# Antibody Fv designs against a GIY-YIG domain-containing protein from Planctomycetota

Target sequence: MLQLRDTCVYIVKNNEDIVYIGITEDIDGARKTHVETDQQFTDVVAVTDDLTADQADQICADLMEDYVSSNGGDTPLYNN

Starting Fv, numbered sequentially along each chain (H: heavy, L: light; target residues unprefixed): VH: EVKLQESGPSLVKPSQTLSLTCSVTGDSISRRYWSWIRQFPGNRLEYMGFVKYDGDAYYNPSLKSRISITRDTSKNQYYLDLNSVTTEDTAVYYCANGLLRYWGQGTTVTVSS VL: DIELTQSPATLSVTPGNSVSISCRASQSVATSQGLQLLFWYQQKSHESPRLLIKYGEILMSGIPSRFSGSGSGTDFTLSINSVETEDLAVYFCQQGYDYPVTFGGGTKLEIK

All structures and binding outcomes here were predicted from modeled interfaces, not measured.

## Design 1: H:Y33->F, L:Y55->N, L:G96->S, L:Y97->Q

Incorporating these four mutations was predicted to reduce affinity sharply from the starting baseline. No reliable pose emerged. H:Y33 in CDR-H1 had hydrogen-bonded to target D54 and D57, and L:Y55 in CDR-L2 to D62, while L:G96 and L:Y97 in CDR-L3 had bound Q55 through their backbones. Phenylalanine lacks tyrosine's hydroxyl and asparagine its reach, but no single cause was isolated.

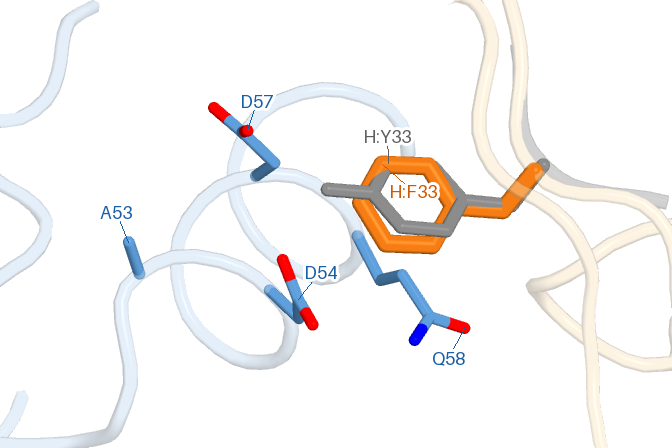
H:Y33->F near target D54, D57 and Q58, with the old side chain gray, the new one orange and target residues blue. Only one of the repeated predictions is pictured each time, with dashes for its possible hydrogen bonds; some don't hold up in repeat predictions, and the text doesn't count them.

## Design 2: L:L37->H, L:Y99->T

Introducing L:L37->H and L:Y99->T lowered predicted binding. Leucine in CDR-L1 had packed against target I59, which the more polar histidine only grazed. The short threonine in CDR-L3 lost the tyrosine's packing on Q55 and hydrogen bond to Q58. New salt bridges from H:R101 to D62 and D66 apparently did not compensate.

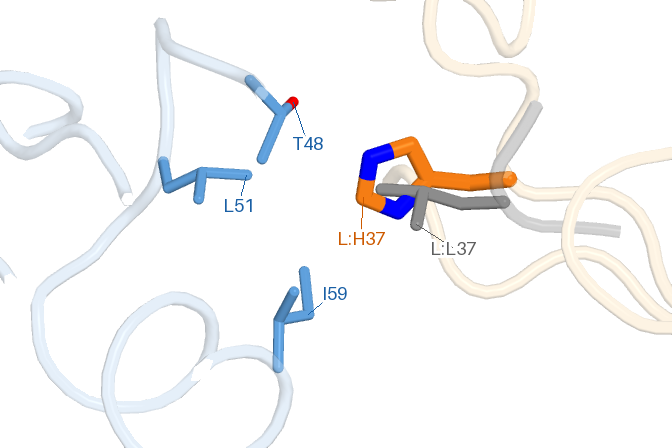
L:L37->H near target T48, L51 and I59.

## Design 3: H:K52->Y, L:K54->N

Our model estimated that H:K52->Y with L:K54->N greatly diminished binding. It found no convincing pose. H:K52 in CDR-H2 had formed a salt bridge with target D54, and framework L:K54 with D62 and D66. Removing two positive charges facing an acidic helix was the likely cost.

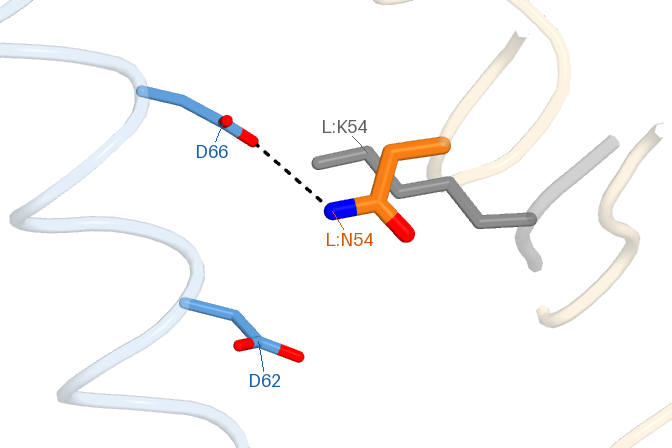
L:K54->N near target D62 and D66.

## Design 4: H:Y33->F, H:R101->K, L:Y97->P, L:Y99->W

Incorporating this set was predicted to reduce affinity severely. The pose was too uncertain to read. H:Y33 again lost its hydroxyl, while lysine in CDR-H3 preserved the charge facing target E65. Proline might have distorted the CDR-L3 backbone that bound R5 and Q55, and tryptophan added bulk nearby.

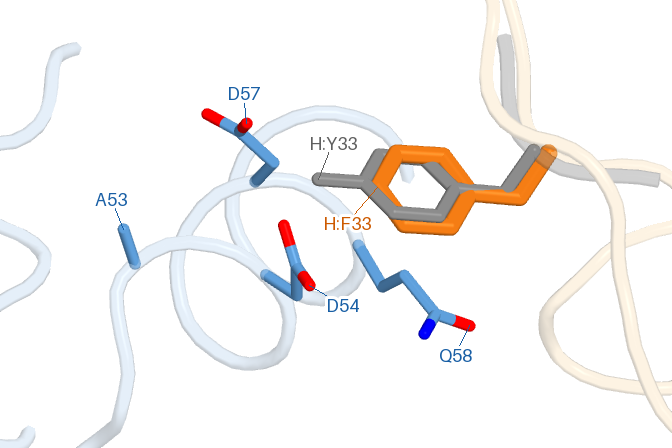
H:Y33->F near target A53, D54, D57 and Q58.

## Design 5: H:R32->Q, H:R101->K

Introducing H:R32->Q and H:R101->K raised predicted binding. Arginine at H:101 had paired with target E65 alone, whereas lysine bridged both D62 and E65, a plausible source of the gain. H:R32 in CDR-H1 had only brushed A61, and glutamine made no lasting contact. This design became the baseline.

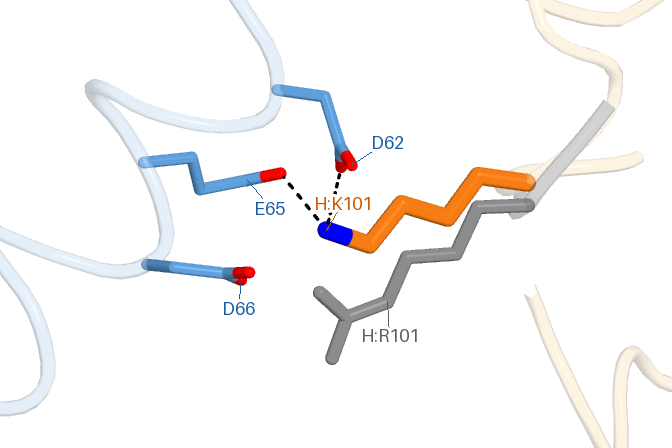
H:R101->K near target D62, E65 and D66.

## Design 6: H:Y53->M, L:L37->G

Our model estimated that H:Y53->M with L:L37->G diminished binding. Methionine in CDR-H2 could not reproduce the tyrosine's hydrogen bond to target D57, and glycine left no side chain to cover I59. Either loss could have outweighed a new hydrogen bond from L:S32 to D50.

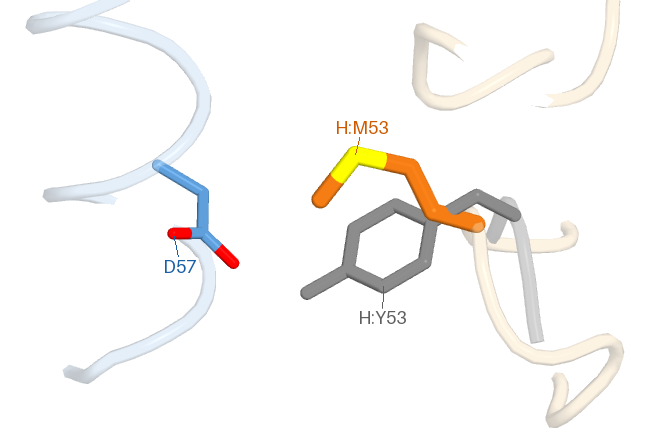
H:Y53->M near target D57.

## Design 7: H:F50->H, L:Q33->Y, L:G96->H

Incorporating these mutations was predicted to leave affinity about the same. Histidine in CDR-H2 gave up the phenylalanine's packing on target D54. In CDR-L1, tyrosine lay against A46, T48 and D49, where glutamine had covered V47 and T48. L:H96 kept the bond to Q55, which used its backbone. The baseline stayed.

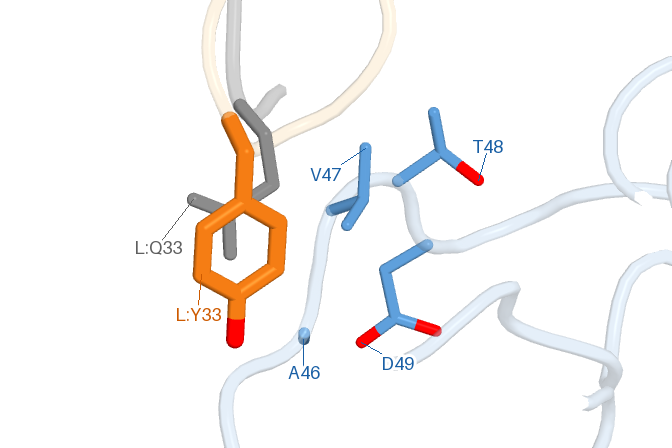
L:Q33->Y near target A46, V47, T48 and D49.

## Design 8: H:Y33->L, H:Y58->F, L:K54->R, L:Y97->N

Introducing this combination lowered predicted binding substantially. H:L33 still packed on target D54 and Q58 but formed no hydrogen bonds, and H:Y53 also lost its bond to D57. L:R54 retained both salt bridges, L:N97 kept its backbone bonds and added a hydrogen bond to R5, and H:58 remained out of contact. That left H:Y33->L as the leading suspect.

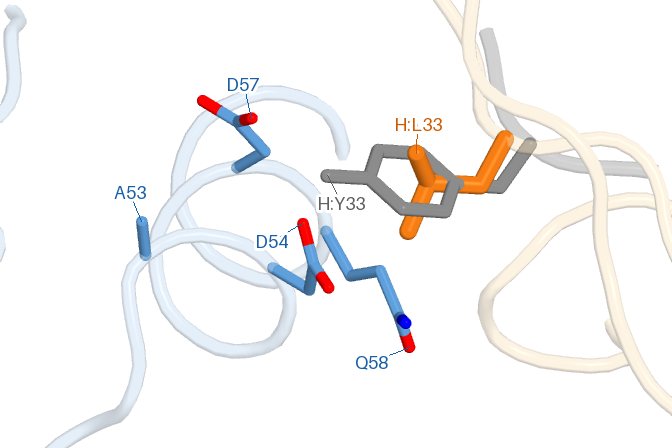
H:Y33->L near target D54, D57 and Q58.

## Design 9: H:F50->L, H:G98->Q, H:L99->H, L:Q33->M

Our model estimated that these mutations strongly diminished binding. No dependable pose was obtained. In CDR-H3, H:G98 had sat close to target Q58 and H:L99 had packed on Q58 and D62, so glutamine and histidine might have crowded the helix. The effects of changing H:F50, beside D54, and L:Q33, beside T48, could not be separated.

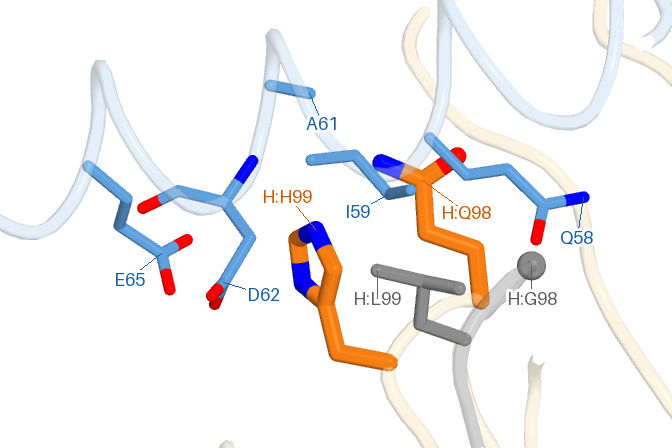
H:L99->H and H:G98->Q near target Q58, A61, D62 and E65.

## Design 10: H:Y33->N, H:L99->H, L:Y99->Q

Incorporating this trio was predicted to reduce affinity. H:N33 scarcely reached target D54, D57 and Q58, suggesting that polarity without tyrosine's length was insufficient. H:H99 did fit, packing on A61 and D62 and hydrogen-bonding to E65. L:Q99 traded the tyrosine's bond to Q58 for packing on Q3.

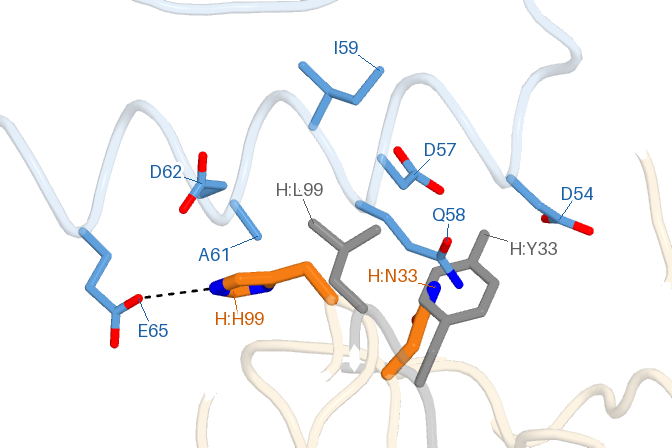
H:L99->H and H:Y33->N near target D54, D57, Q58, D62 and E65.

## Design 11: H:Y58->L, L:I58->T, L:G96->S

Introducing these three mutations raised predicted binding. The contacts did not explain why. H:L58 in CDR-H2 only skimmed target Q3, L:T58 in CDR-L2 stayed out of contact, and L:S96 kept glycine's backbone bond to Q55. L:L35 even lost its packing on T48, and L:Y99 its bond to Q58. All three mutations entered the baseline.

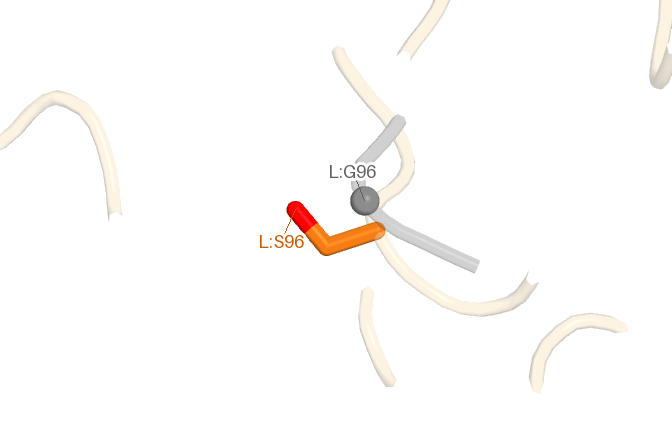
L:G96->S, with no target residue close enough to be drawn.

## Design 12: H:Y33->Q, L:L37->M, L:S96->H, L:Y97->E

Our model estimated that this set diminished binding. H:Q33 hydrogen-bonded to target Q58 and the D54 backbone but lost D57. L:M37 preserved packing on I59, L:H96 added a bond to Q58, and L:E97 formed a salt bridge with R5. These gains apparently failed to offset the lost tyrosine contacts and the loss of H:K101's bridge to D62.

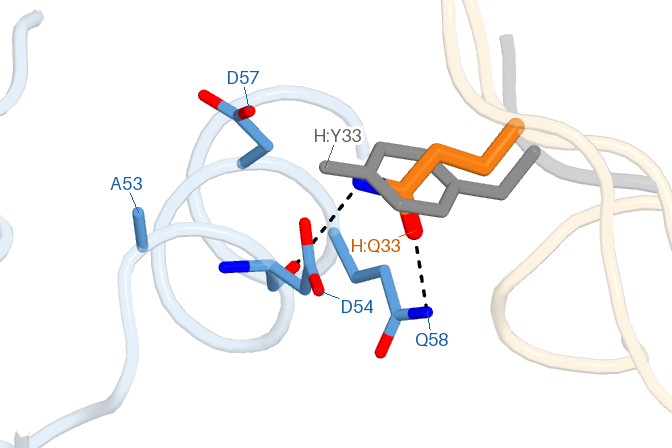
H:Y33->Q near target D54, D57 and Q58.

## Design 13: H:Y33->R, H:G98->D

Incorporating H:Y33->R and H:G98->D was predicted to reduce affinity sharply. Arginine formed a salt bridge with target D57, but H:Y53 lost its bond to that residue and H:F50 its packing on D54. H:D98 gained a backbone bond to Q58, yet brought negative charge toward an acidic helix, a possible further penalty.

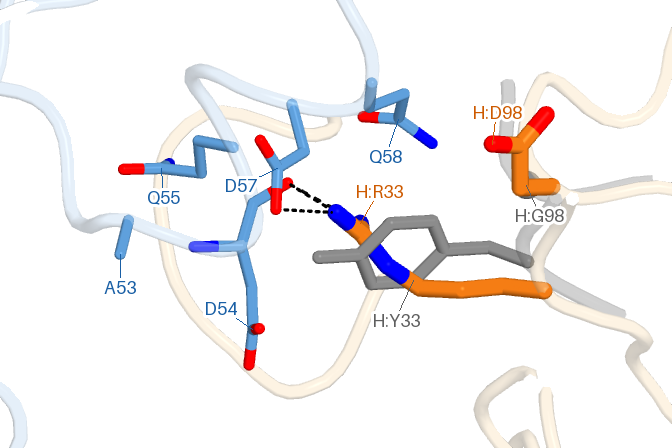
H:Y33->R and H:G98->D near target D54, D57 and Q58.

## Design 14: H:L58->Y, L:Y55->D, L:D98->K, L:Y99->Q

Introducing these mutations lowered predicted binding by a wide margin. L:Y55 had packed against and hydrogen-bonded to target D62, whereas aspartate placed a like charge beside it, probably causing repulsion. L:K98 in CDR-L3 lost the salt bridge to R5. The restored H:Y58 and the new L:Q99 made only marginal contacts.

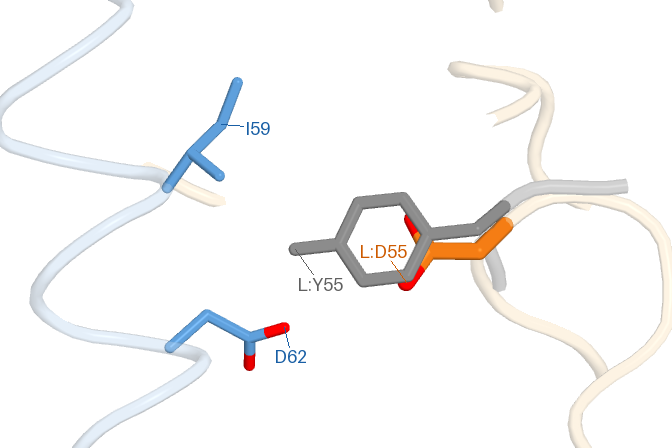
L:Y55->D near target I59 and D62.

## Design 15: H:G98->S, L:Q33->L, L:D98->E, L:Y99->F

Our model estimated that this combination boosted binding. L:L33 packed on target A46, T48 and D49, giving up glutamine's contact with V47 and bond to the D49 backbone. Nearby, L:T31 gained a hydrogen bond to T48 and L:L35 packed against it again. H:S98 hardly touched Q58, but neighboring H:L99 gained a backbone bond to it.

L:E98 lost the R5 salt bridge, L:F99 made no persistent contact, and H:Y102 lost its bond to E65. A better fit around T48 and Q58 might have outweighed these losses. All four mutations joined the baseline.

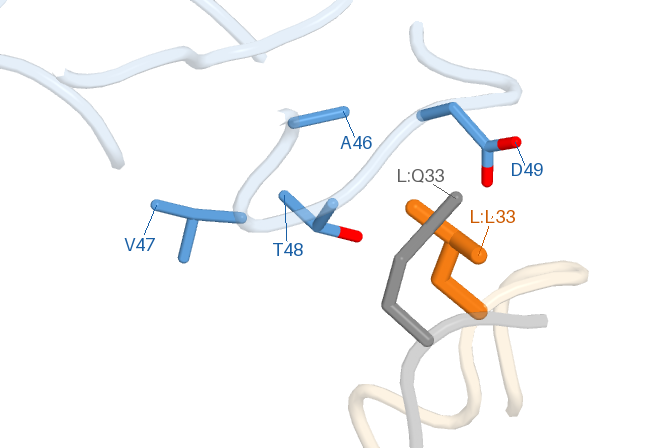
L:Q33->L near target A46, V47, T48 and D49.

## Design 16: H:Q32->V, L:L33->F, L:L35->T, L:L37->M

Incorporating these mutations was predicted to reduce affinity greatly. L:F33 covered the same target residues as leucine, while H:V32 packed on A61 and L:M37 on I59. L:T35 exchanged packing on T48 and I59 for a hydrogen bond to T48. Elsewhere, H:L99 lost its bond to Q58 and L:Y97 a bond to D50. These shifts only partly explained so large a drop.

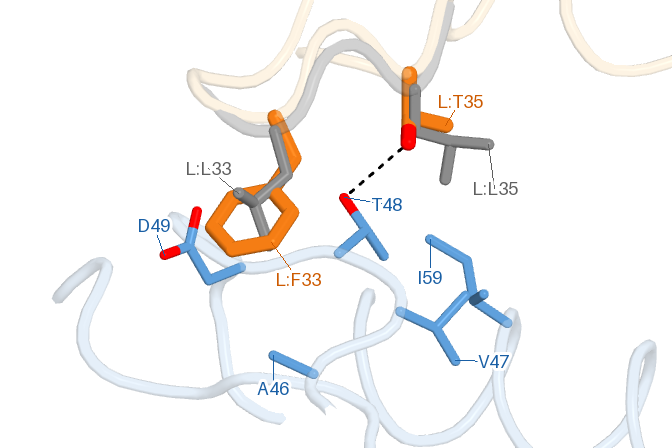
L:L33->F and L:L35->T near target A46, T48, D49 and I59.

## Design 17: H:Y33->L, H:F50->M, L:L33->F

Introducing this trio lowered predicted binding steeply. H:L33 retained only packing on target Q58, H:M50 lost contact with D54, and H:Y53 no longer hydrogen-bonded to D57. L:F33 lost A46. As in design 8, the weakened hold on D54 and D57 seemed the likeliest cause.

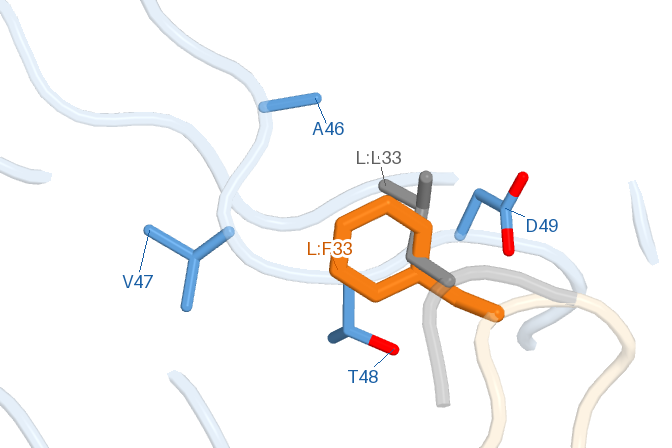
L:L33->F near target A46, V47, T48 and D49.

## Design 18: H:Q32->G, H:A57->T

Our model estimated that H:Q32->G with H:A57->T did not appreciably change binding. H:Q32 had only grazed target D57, Q58 and A61, and H:57 in CDR-H2 made no steady contact before or after. L:Y97 lost its bond to D50 at little apparent cost. The baseline stayed.

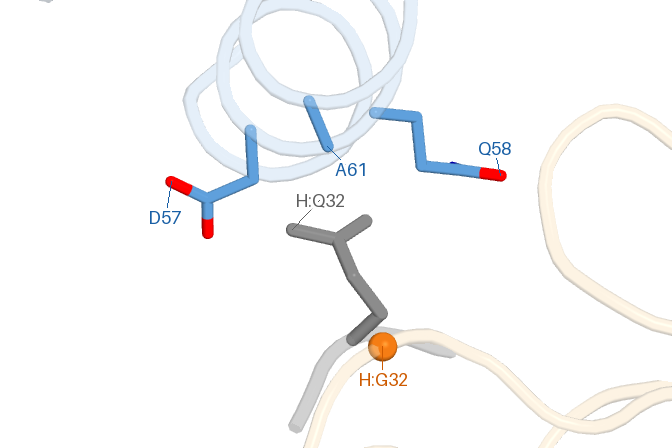
H:Q32->G near target D57, Q58 and A61.

## Final design

Design 15 was the best overall, carrying the mutations from designs 5 and 11 along with its own. Its interface was modeled with confidence, and its predicted binding was far better than that of the starting Fv.

Final sequence: VH: EVKLQESGPSLVKPSQTLSLTCSVTGDSISRQYWSWIRQFPGNRLEYMGFVKYDGDALYNPSLKSRISITRDTSKNQYYLDLNSVTTEDTAVYYCANSLLKYWGQGTTVTVSS VL: DIELTQSPATLSVTPGNSVSISCRASQSVATSLGLQLLFWYQQKSHESPRLLIKYGETLMSGIPSRFSGSGSGTDFTLSINSVETEDLAVYFCQQSYEFPVTFGGGTKLEIK

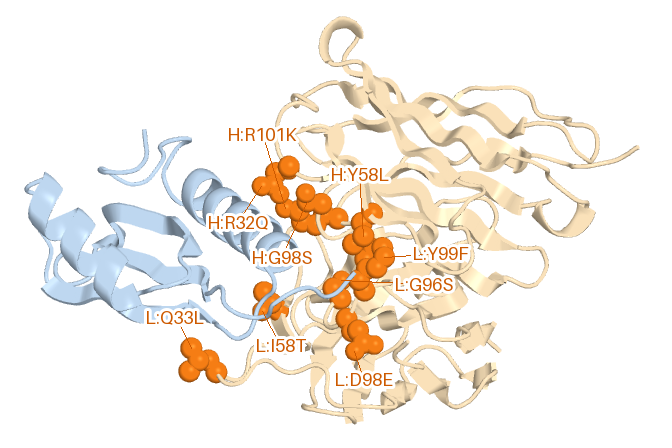
The final complex, with the target pale blue, the binder pale orange and side chains that differ from the start as orange spheres.

## What the predictions favored for this target

The predictions favored hydroxyl-bearing rings and positive charges along the target's acidic helix. H:Y33 held D54 and D57, H:Y53 bonded to D57, and L:Y55 to D62. H:K52 paired with D54, L:K54 with D62 and D66, and H:K101 with D62 and E65. H:F50 and H:L99 supplied packing along the same helix.

Around target T48, the favored arrangement combined leucines at L:33 and L:35 with small hydrogen-bonding side chains at L:T31 and L:S32. The CDR-L3 backbone at L:96 and L:97 held Q55 and R5 through several side-chain changes, and the salt bridge to R5 appeared dispensable.

The predictions argued most consistently against replacing H:Y33, since phenylalanine, leucine, asparagine, glutamine and arginine there all appeared only in poorer designs. They also disfavored neutralizing H:K52 and L:K54, placing acids near the helix, stripping nonpolar cover from I59, and putting phenylalanine at L:33. Because mutations always came in groups, each of these preferences remained an inference.